The binder covers a largely helical surface of the Antirepressor protein, where lysines and arginines lie among prolines, aromatic rings and small polar side chains. The binder itself is a helical miniprotein of 72 residues. Every structure and outcome here comes from computation rather than measurement.

Target sequence: MNEVIPIAELIKLSEQQTNILRQLELINEQTESNSIEIQKIKDDTPIHPAINNKLTKLRKKKVMQFIGGSKSKAYNYVEIDEEGTRHRFSQQVFKEIEVDFKEAFNISSYAELPKAKLQDAIDYIESWEPSTNTKRKINLINNQLSLALTN

Starting binder, the first running best: SERRRFIRIIRRMAEAAAENGIEDDRLFMALYRAVGSSDEIERLDEALDSPEGDAALEEYNQRMLERAERRQ

Here is the predicted structure of the unmutated complex.
């Protein structure tokens, strides 16, 4: 024999179920909002300084590979600009990778590089080359024949 | 020692570079000018690769990050 449940108790249970469903909806909405915000944070988080130090060293190594190392003629070559000021040629090559890198990643400072772009930055540095004119000038300086220039 | 002298130069110049927002490529050129000879440049590079050099560059990059965040 079934028990009779008072109508007031049924109304109360229905109200409780409605409140629980509203709470579940709010939890679902907040979970979606949190997931979107977490993804945004991941995309915008700057690279850790210790890891950025790796990129710093990779750029330095790449430039020195093209120049020929610290004892190469191109590394030690000094130019006089139009104003009579002395500059190391190698400064141009270091400046070139800086300009190229910052332009490629649309940043004004290396510290602005997003963590999410780390592998892209490594790949970029590994494939980077100075301009054709810069490469030609490096080669000319490094292969200069002193005996052919004397007498 | 020469290693300790190079570490002091690296720390001092890296600190000054971070204070002035100078990027690492230009910091390296300034460091190389400060030591002069190609033999010293090679040993300066060894000091940069040492644990002490890594620590100095990490501190530099931390300060450059803090500088960039203040402009945000």
């Amino acid at each position: 024999m079934n028990e009779v449940i008072p109508i007031a108790e049924l109304i109360k249970l229905s109200e409780q179920q409605t409140n629980i469903l509203r709470q579940l909806e709010l939890i679902n909405e907040q979970t979606e909002s949190n997931s979107i915000e977490i993804q945004k944070i991941k995309d915008d988080t700057p690279i850790h300084p210790a890891i950025n130090n790796k990129l710093t060293k990779l750029r330095k190594k790449k430039v020195m590979q093209f120049i020929g190392g610290s004892k190469s003629k191109a590394y030690n070559y000094v130019e006089i600009d139009e104003e009579g000021t002395r500059h190391r040629f190698s400064q141009q090559v270091f400046k070139e990778i800086e300009v190229d890198f910052k332009e490629a990643f649309n940043i004004s400072s290396y510290a602005e590089l997003p963590k999410a772009k780390l592998q892209d930055a490594i790949d970029y540095i590994e494939s980077w080359e100075p301009s054709t004119n810069t490469k030609r000038k490096i080669n000319l300086i490094n292969n200069q024949l002193s005996l052919a220039l004397t007498n | 020692s020469e290693r300790r002298r190079f570490i002091r130069i690296i720390r001092r110049m890296a600190e000054a570079a971070a204070e002035n927002g100078i990027e690492d490529d230009r910091l390296f050129m300034a460091l190389y000018r400060a030591v002069g000879s190609s033999d010293e440049i090679e040993r300066l590079d060894e000091a940069l690769d040492s644990p002490e050099g890594d620590a100095a560059l990490e501190e530099y990059n931390q300060r450059m990050l803090e500088r960039a965040e203040r402009r945000q």

Each trial makes its replacements in the running best, so a replaced residue is always the binder's.

Is a variant with glutamate in place of Arg3, leucine in place of Phe6, isoleucine in place of Glu58 and serine in place of Asn61 worse at binding than the running best?

Prediction: Yes, far worse. In helix 4, Glu58 rests against the target's Pro49 and Ala50, and Asn61 against that same proline, while the two helix 1 residues make no lasting contact. The variant cannot be placed reliably on the target, and no single replacement can be blamed.

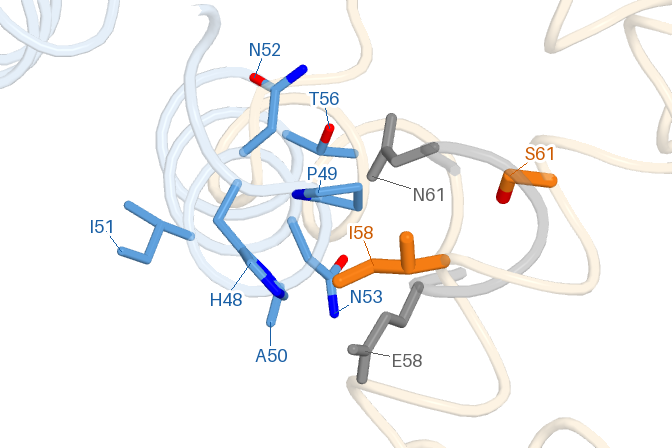
Isoleucine in place of Glu58 and serine in place of Asn61, overlaid on the earlier pose near the target's Pro49, Ala50 and Asn53, with old side chains gray, new ones orange and target residues blue. In every panel, a dashed line is a polar contact in that particular model; a bond that most other predictions lack is treated as absent in the text.

Does asparagine in place of Asp54 favour or disfavour binding?

Prediction: It disfavours binding. Asp54, in helix 4, forms a salt bridge with the target's Lys57, and the variant has no dependable binding position. Asparagine keeps the size but removes the charge, which seems to matter in this version of the binder.

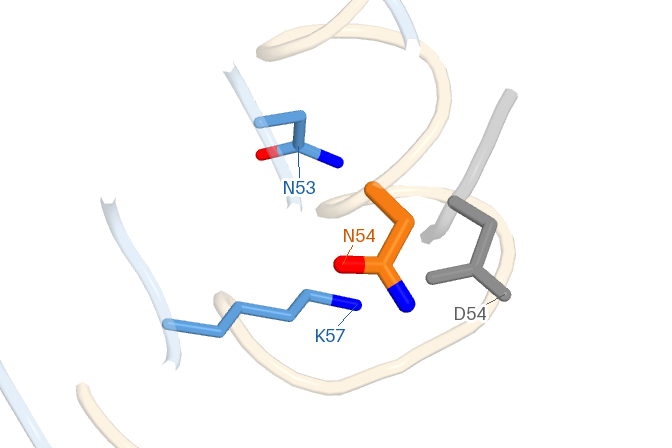
Asparagine in place of Asp54, beside the target's Asn53 and Lys57.

Is aspartate in place of Arg33 positive, negative or null for affinity?

Prediction: Positive, most likely. Arg33, in helix 2, has no steady partner, whereas aspartate forms a salt bridge with the target's Arg88. Reversing the charge plausibly turns an unfavourable neighbour into an attractive one. This variant becomes the running best.

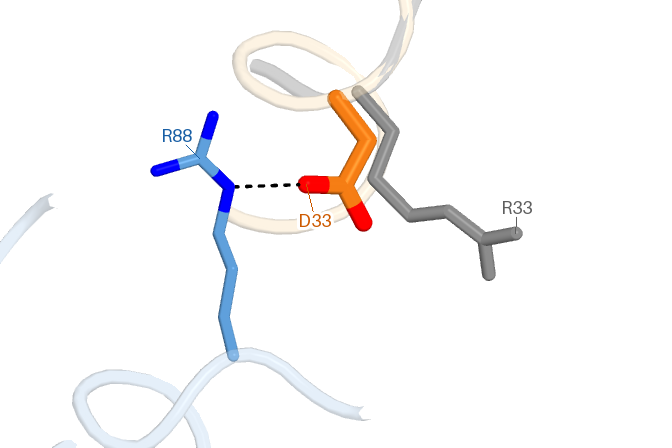
Aspartate in place of Arg33, with the target's Arg88.

Does asparagine in place of Phe28 make binding worse?

Prediction: Yes, it does. The ring, on helix 2, lies against the target's Thr56 and Lys60, while asparagine only grazes Thr56. Nearby contacts rearrange, and the binder's Asp25 and Arg26 gain salt bridges, apparently without compensating. A short polar side chain seems poorly suited to the nonpolar parts of threonine and lysine.

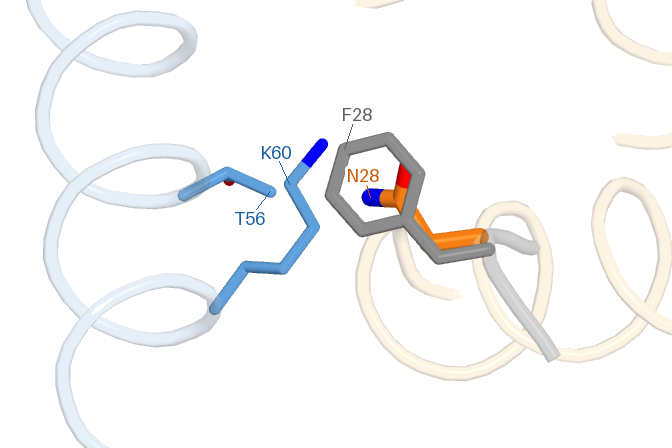
Asparagine in place of Phe28, near the target's Thr56 and Lys60.

Is binding favoured or disfavoured by arginine in place of Met29?

Prediction: It is strongly disfavoured. Met29, in helix 2, nestles among the target's Arg88, Ser90, Gln91 and Phe94. With arginine, no convincing complex emerges. A likely reason is that a flexible hydrophobic side chain gives way to a positive charge beside the target's own arginine.

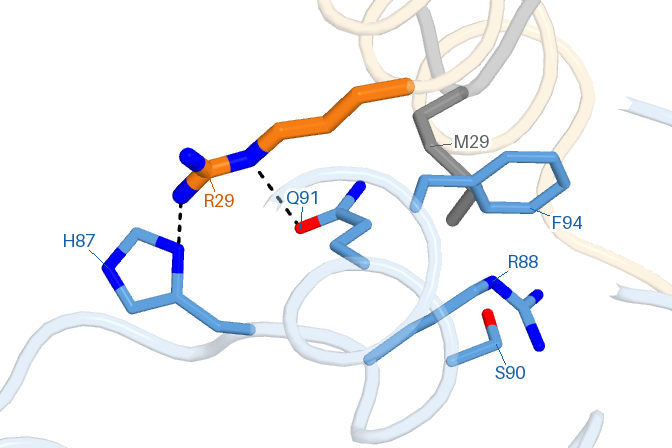
Arginine in place of Met29, with the target's Arg88, Ser90, Gln91 and Phe94.

How would you rate glutamate in place of Gly36, tryptophan in place of Asp39 and glutamate in place of Asp49 for affinity?

Prediction: Negative, most likely. Helix 3 loses the salt bridges from Asp39 and Asp49 to the target's Lys71 and Lys57, respectively. Loop position 36 still only brushes the target's Arg88, which loses its bridge to the binder's Asp33. The broken charge pairs may together explain the decline.

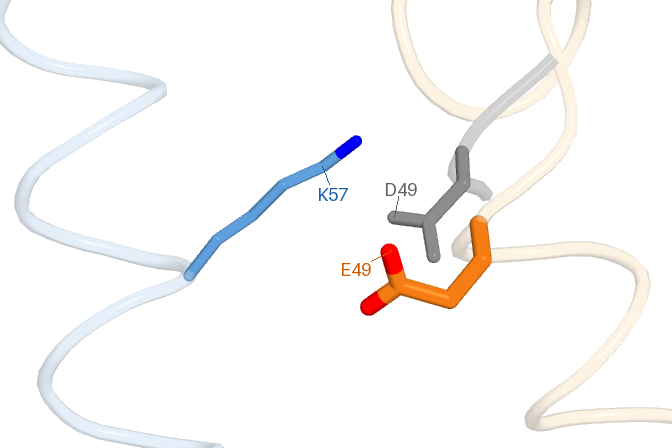
Glutamate in place of Asp49, beside the target's Lys57.

Is binding worse with tryptophan in place of Phe28, histidine in place of Glu42, glycine in place of Asp49 and serine in place of Asn61?

Prediction: Yes, much worse. The original residues span three helices, providing salt bridges to the target's Lys71 and Lys57 and contacts with its Thr56, Lys60, Pro49 and Asn53. The variant's placement is too uncertain to show which change matters most.

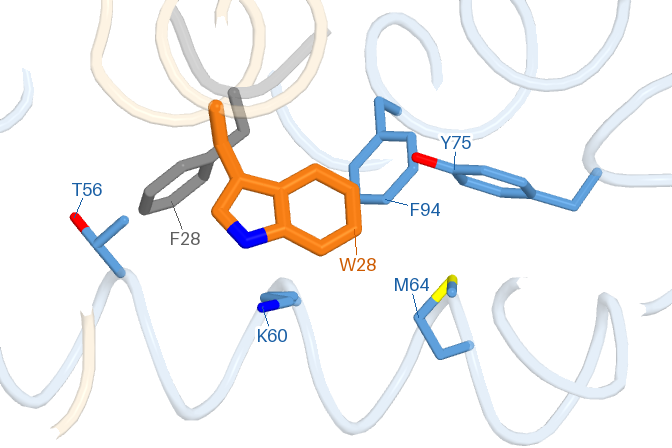
Tryptophan in place of Phe28, with the target's Thr56, Lys60, Met64, Tyr75 and Phe94.

Does leucine in place of Ile41 help or hinder binding?

Prediction: It hinders binding. Ile41, in helix 3, fits against the target's Ser70 and Tyr75, and leucine keeps only the tyrosine. Since the two side chains are isomers, shape is the probable cause: branching next to the backbone may fill this spot better.

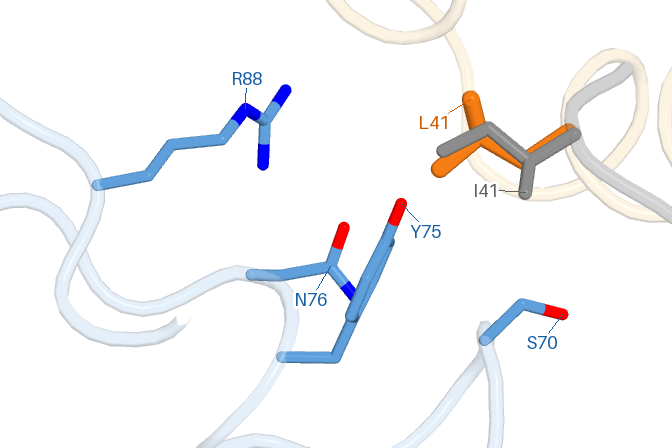
Leucine in place of Ile41, near the target's Ser70 and Tyr75.

Would you call serine in place of Asp49 positive, negative or null for affinity?

Prediction: Negative, most likely. The salt bridge from helix 3 to the target's Lys57 dwindles to a glancing contact. The binder's Tyr32 gains a hydrogen bond to the target's Lys60, but that appears not to make up for the missing charge pair.

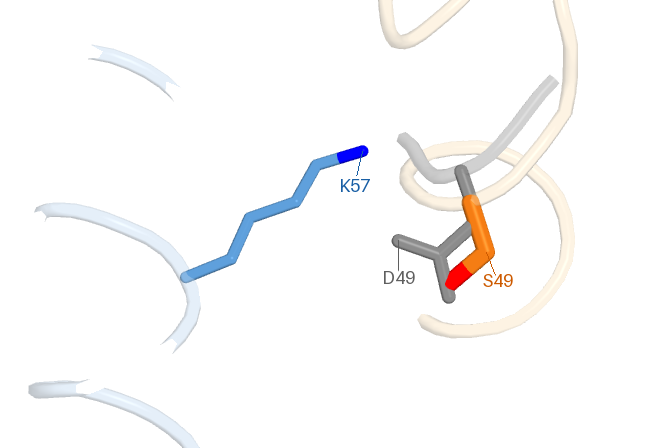
Serine in place of Asp49, beside the target's Lys57.

Does a variant with tyrosine in place of Phe28, glutamate in place of Asp39, asparagine in place of Asp54 and lysine in place of Glu58 bind worse than the running best?

Prediction: Yes, by a wide margin. Tyrosine preserves the packing against the target's Thr56 and Lys60. However, position 39 loses the target's Lys71, position 54 trades its salt bridge with the target's Lys57 for a hydrogen bond, and the new lysine merely skims the target's His48 and Pro49. Making the binder less negative against this basic surface may contribute.

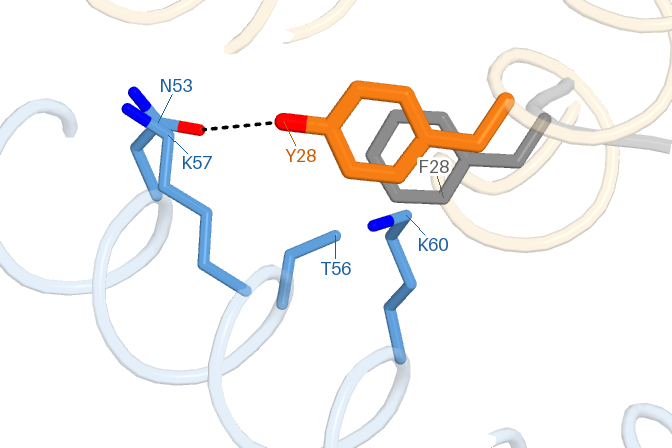
Tyrosine in place of Phe28, with the target's Thr56, Lys57 and Lys60.

Do alanine in place of Glu23, phenylalanine in place of Glu42, and glutamate in place of both Asp45 and Asp54 favour or disfavour binding?

Prediction: They disfavour it heavily. Glu23, in a loop, pairs with the target's Lys102 and hydrogen bonds to its Ser109 and Tyr110 backbone, which an alanine side chain cannot do. The other original acids pair with the target's Lys71, Lys60 and Lys57. No trustworthy arrangement results, and the individual effects remain unresolved.

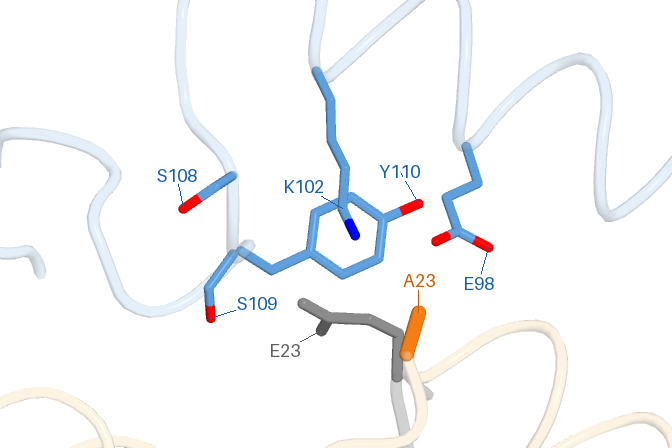
Alanine in place of Glu23, overlaid on the earlier pose near the target's Lys102, Ser109 and Tyr110.

For affinity, is asparagine in place of Asp33 positive, negative or null?

Prediction: Null, most likely. The salt bridge from helix 2 to the target's Arg88 becomes a hydrogen bond. This suggests that the earlier gain comes from removing arginine or supplying a polar partner, with negative charge optional. The running best keeps aspartate.

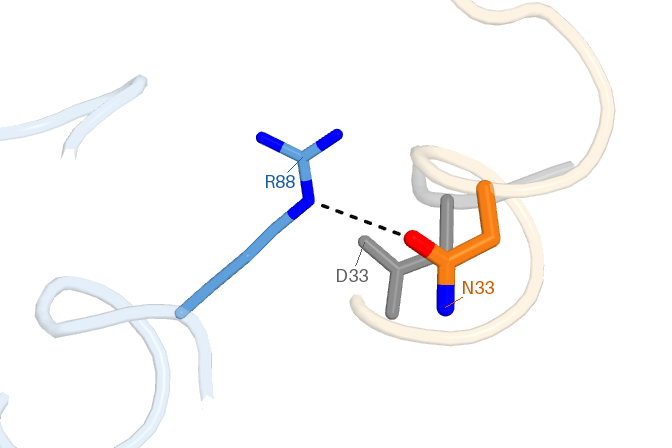
Asparagine in place of Asp33, with the target's Arg88.

Is the binder worse off with valine in place of Asn61?

Prediction: Yes, far worse. Asn61 sits against the target's Pro49 and hydrogen bonds to its Asn53, whereas the variant finds no well-defined position. Valine lacks the amide and is a modest helix former, so lost hydrogen bonding or an awkward fit in helix 4 could be responsible.

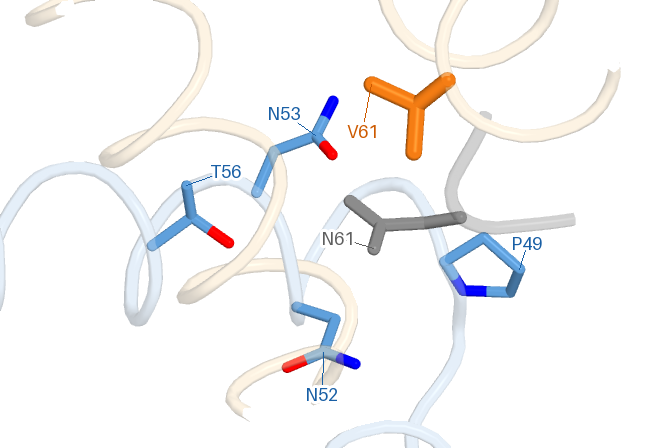
Valine in place of Asn61, overlaid on the earlier pose near the target's Pro49, Asn52 and Asn53.

Does isoleucine in place of Glu58, on its own, favour or disfavour binding?

Prediction: It favours binding. This helix 4 position shifts from the target's Pro49 and Ala50 to its Ala50 and Asn53, an uncharged patch that plausibly prefers a hydrophobic neighbour. The first trial's decline therefore probably involves its other replacements. Isoleucine joins the running best.

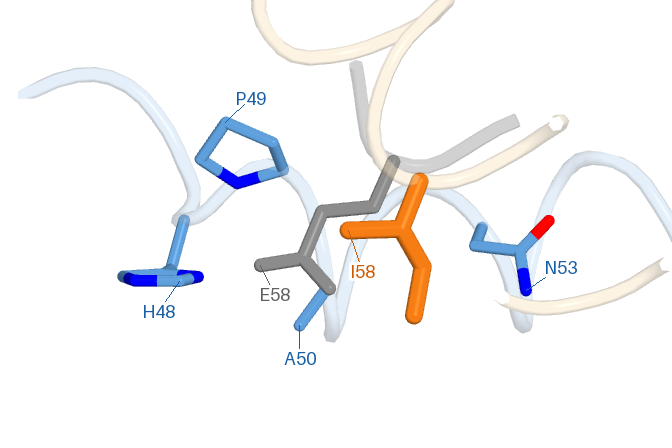
Isoleucine in place of Glu58, near the target's Pro49, Ala50 and Asn53.

How do proline in place of Asp24, aspartate in place of Glu42 and asparagine in place of Asp54 rate for affinity?

Prediction: Positive, most likely, and all three carry forward. Proline sits at the start of helix 2, where its ring is easily accommodated, and retains packing against the target's Thr56 and Tyr110. The hydrogen bond to that threonine goes, while the binder's Asp25 takes over the bridge to the target's Arg59. Position 42 gives up its bridge to the target's Lys71, and the new asparagine hydrogen bonds to the target's Asn53 and Lys57. That asparagine is unfavourable alone in the second trial, so its cost may be offset or altered here. The contacts do not clearly explain the gain.

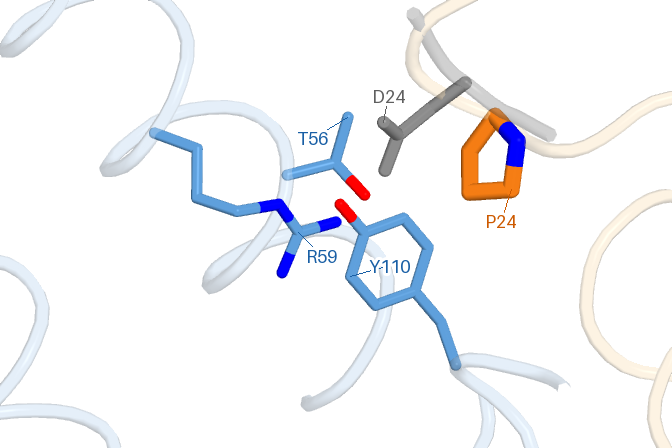
Proline in place of Asp24, with the target's Thr56, Arg59 and Tyr110.

Is binding worse with alanine in place of Arg8, glutamine in place of Arg26, methionine in place of Phe28 and valine in place of Ile41?

Prediction: No, it is better, and all four are kept. Position 8, in helix 1, stays without a steady partner, and position 26 remains at the fringe near the target's Glu98. Methionine gives up the ring's packing and only lightly meets the target's Thr56. Valine, branched like isoleucine, holds the target's Ser70 and Tyr75. Added contact does not account for the result, though shedding two positive charges may help.

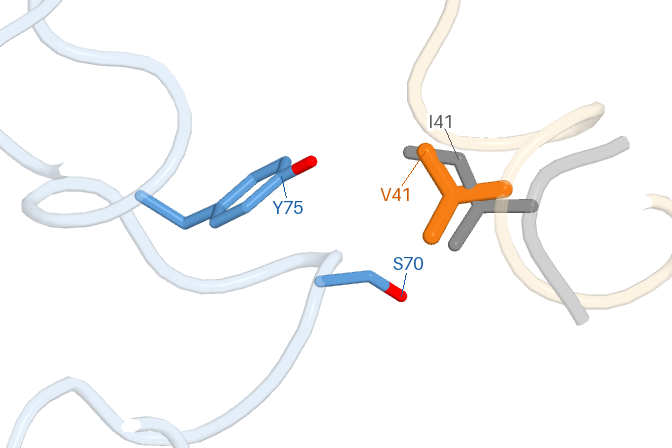
Valine in place of Ile41, near the target's Ser70 and Tyr75.

This last variant is the best overall, with a confidently modelled interface and far better predicted binding than the start.

Final binder: SERRRFIAIIRRMAEAAAENGIEPDQLMMALYDAVGSSDEVDRLDEALDSPEGNAALIEYNQRMLERAERRQ

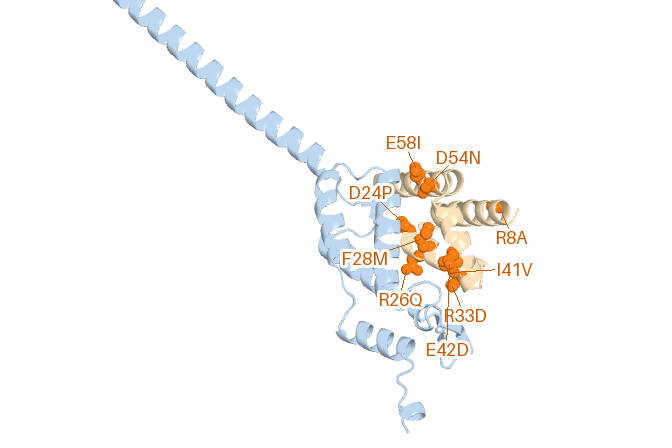
The final complex, with the target pale blue, the binder pale orange and side chains that differ from the start as orange spheres.

What, then, does this target want? The predictions favour acids facing its basic residues: the binder's Glu23, Asp25, Asp39, Asp45 and Asp49 pair with the target's Lys102, Arg59, Lys71, Lys60 and Lys57, respectively, although only Asp49 is tested alone. At binder position 33, either aspartate or asparagine suits the target's Arg88.

They also favour hydrophobic packing from the binder's Met29, isoleucine at 58, and isoleucine or valine at 41, alongside the hydrogen-bonding amide of its Asn61. Proline at 24, methionine at 28 and valine at 41 have support only in combination. The choices to avoid, as modelled, are arginine at 29 or 33, asparagine at 28, leucine at 41, serine at 49, valine at 61, and asparagine at 54 as a lone replacement.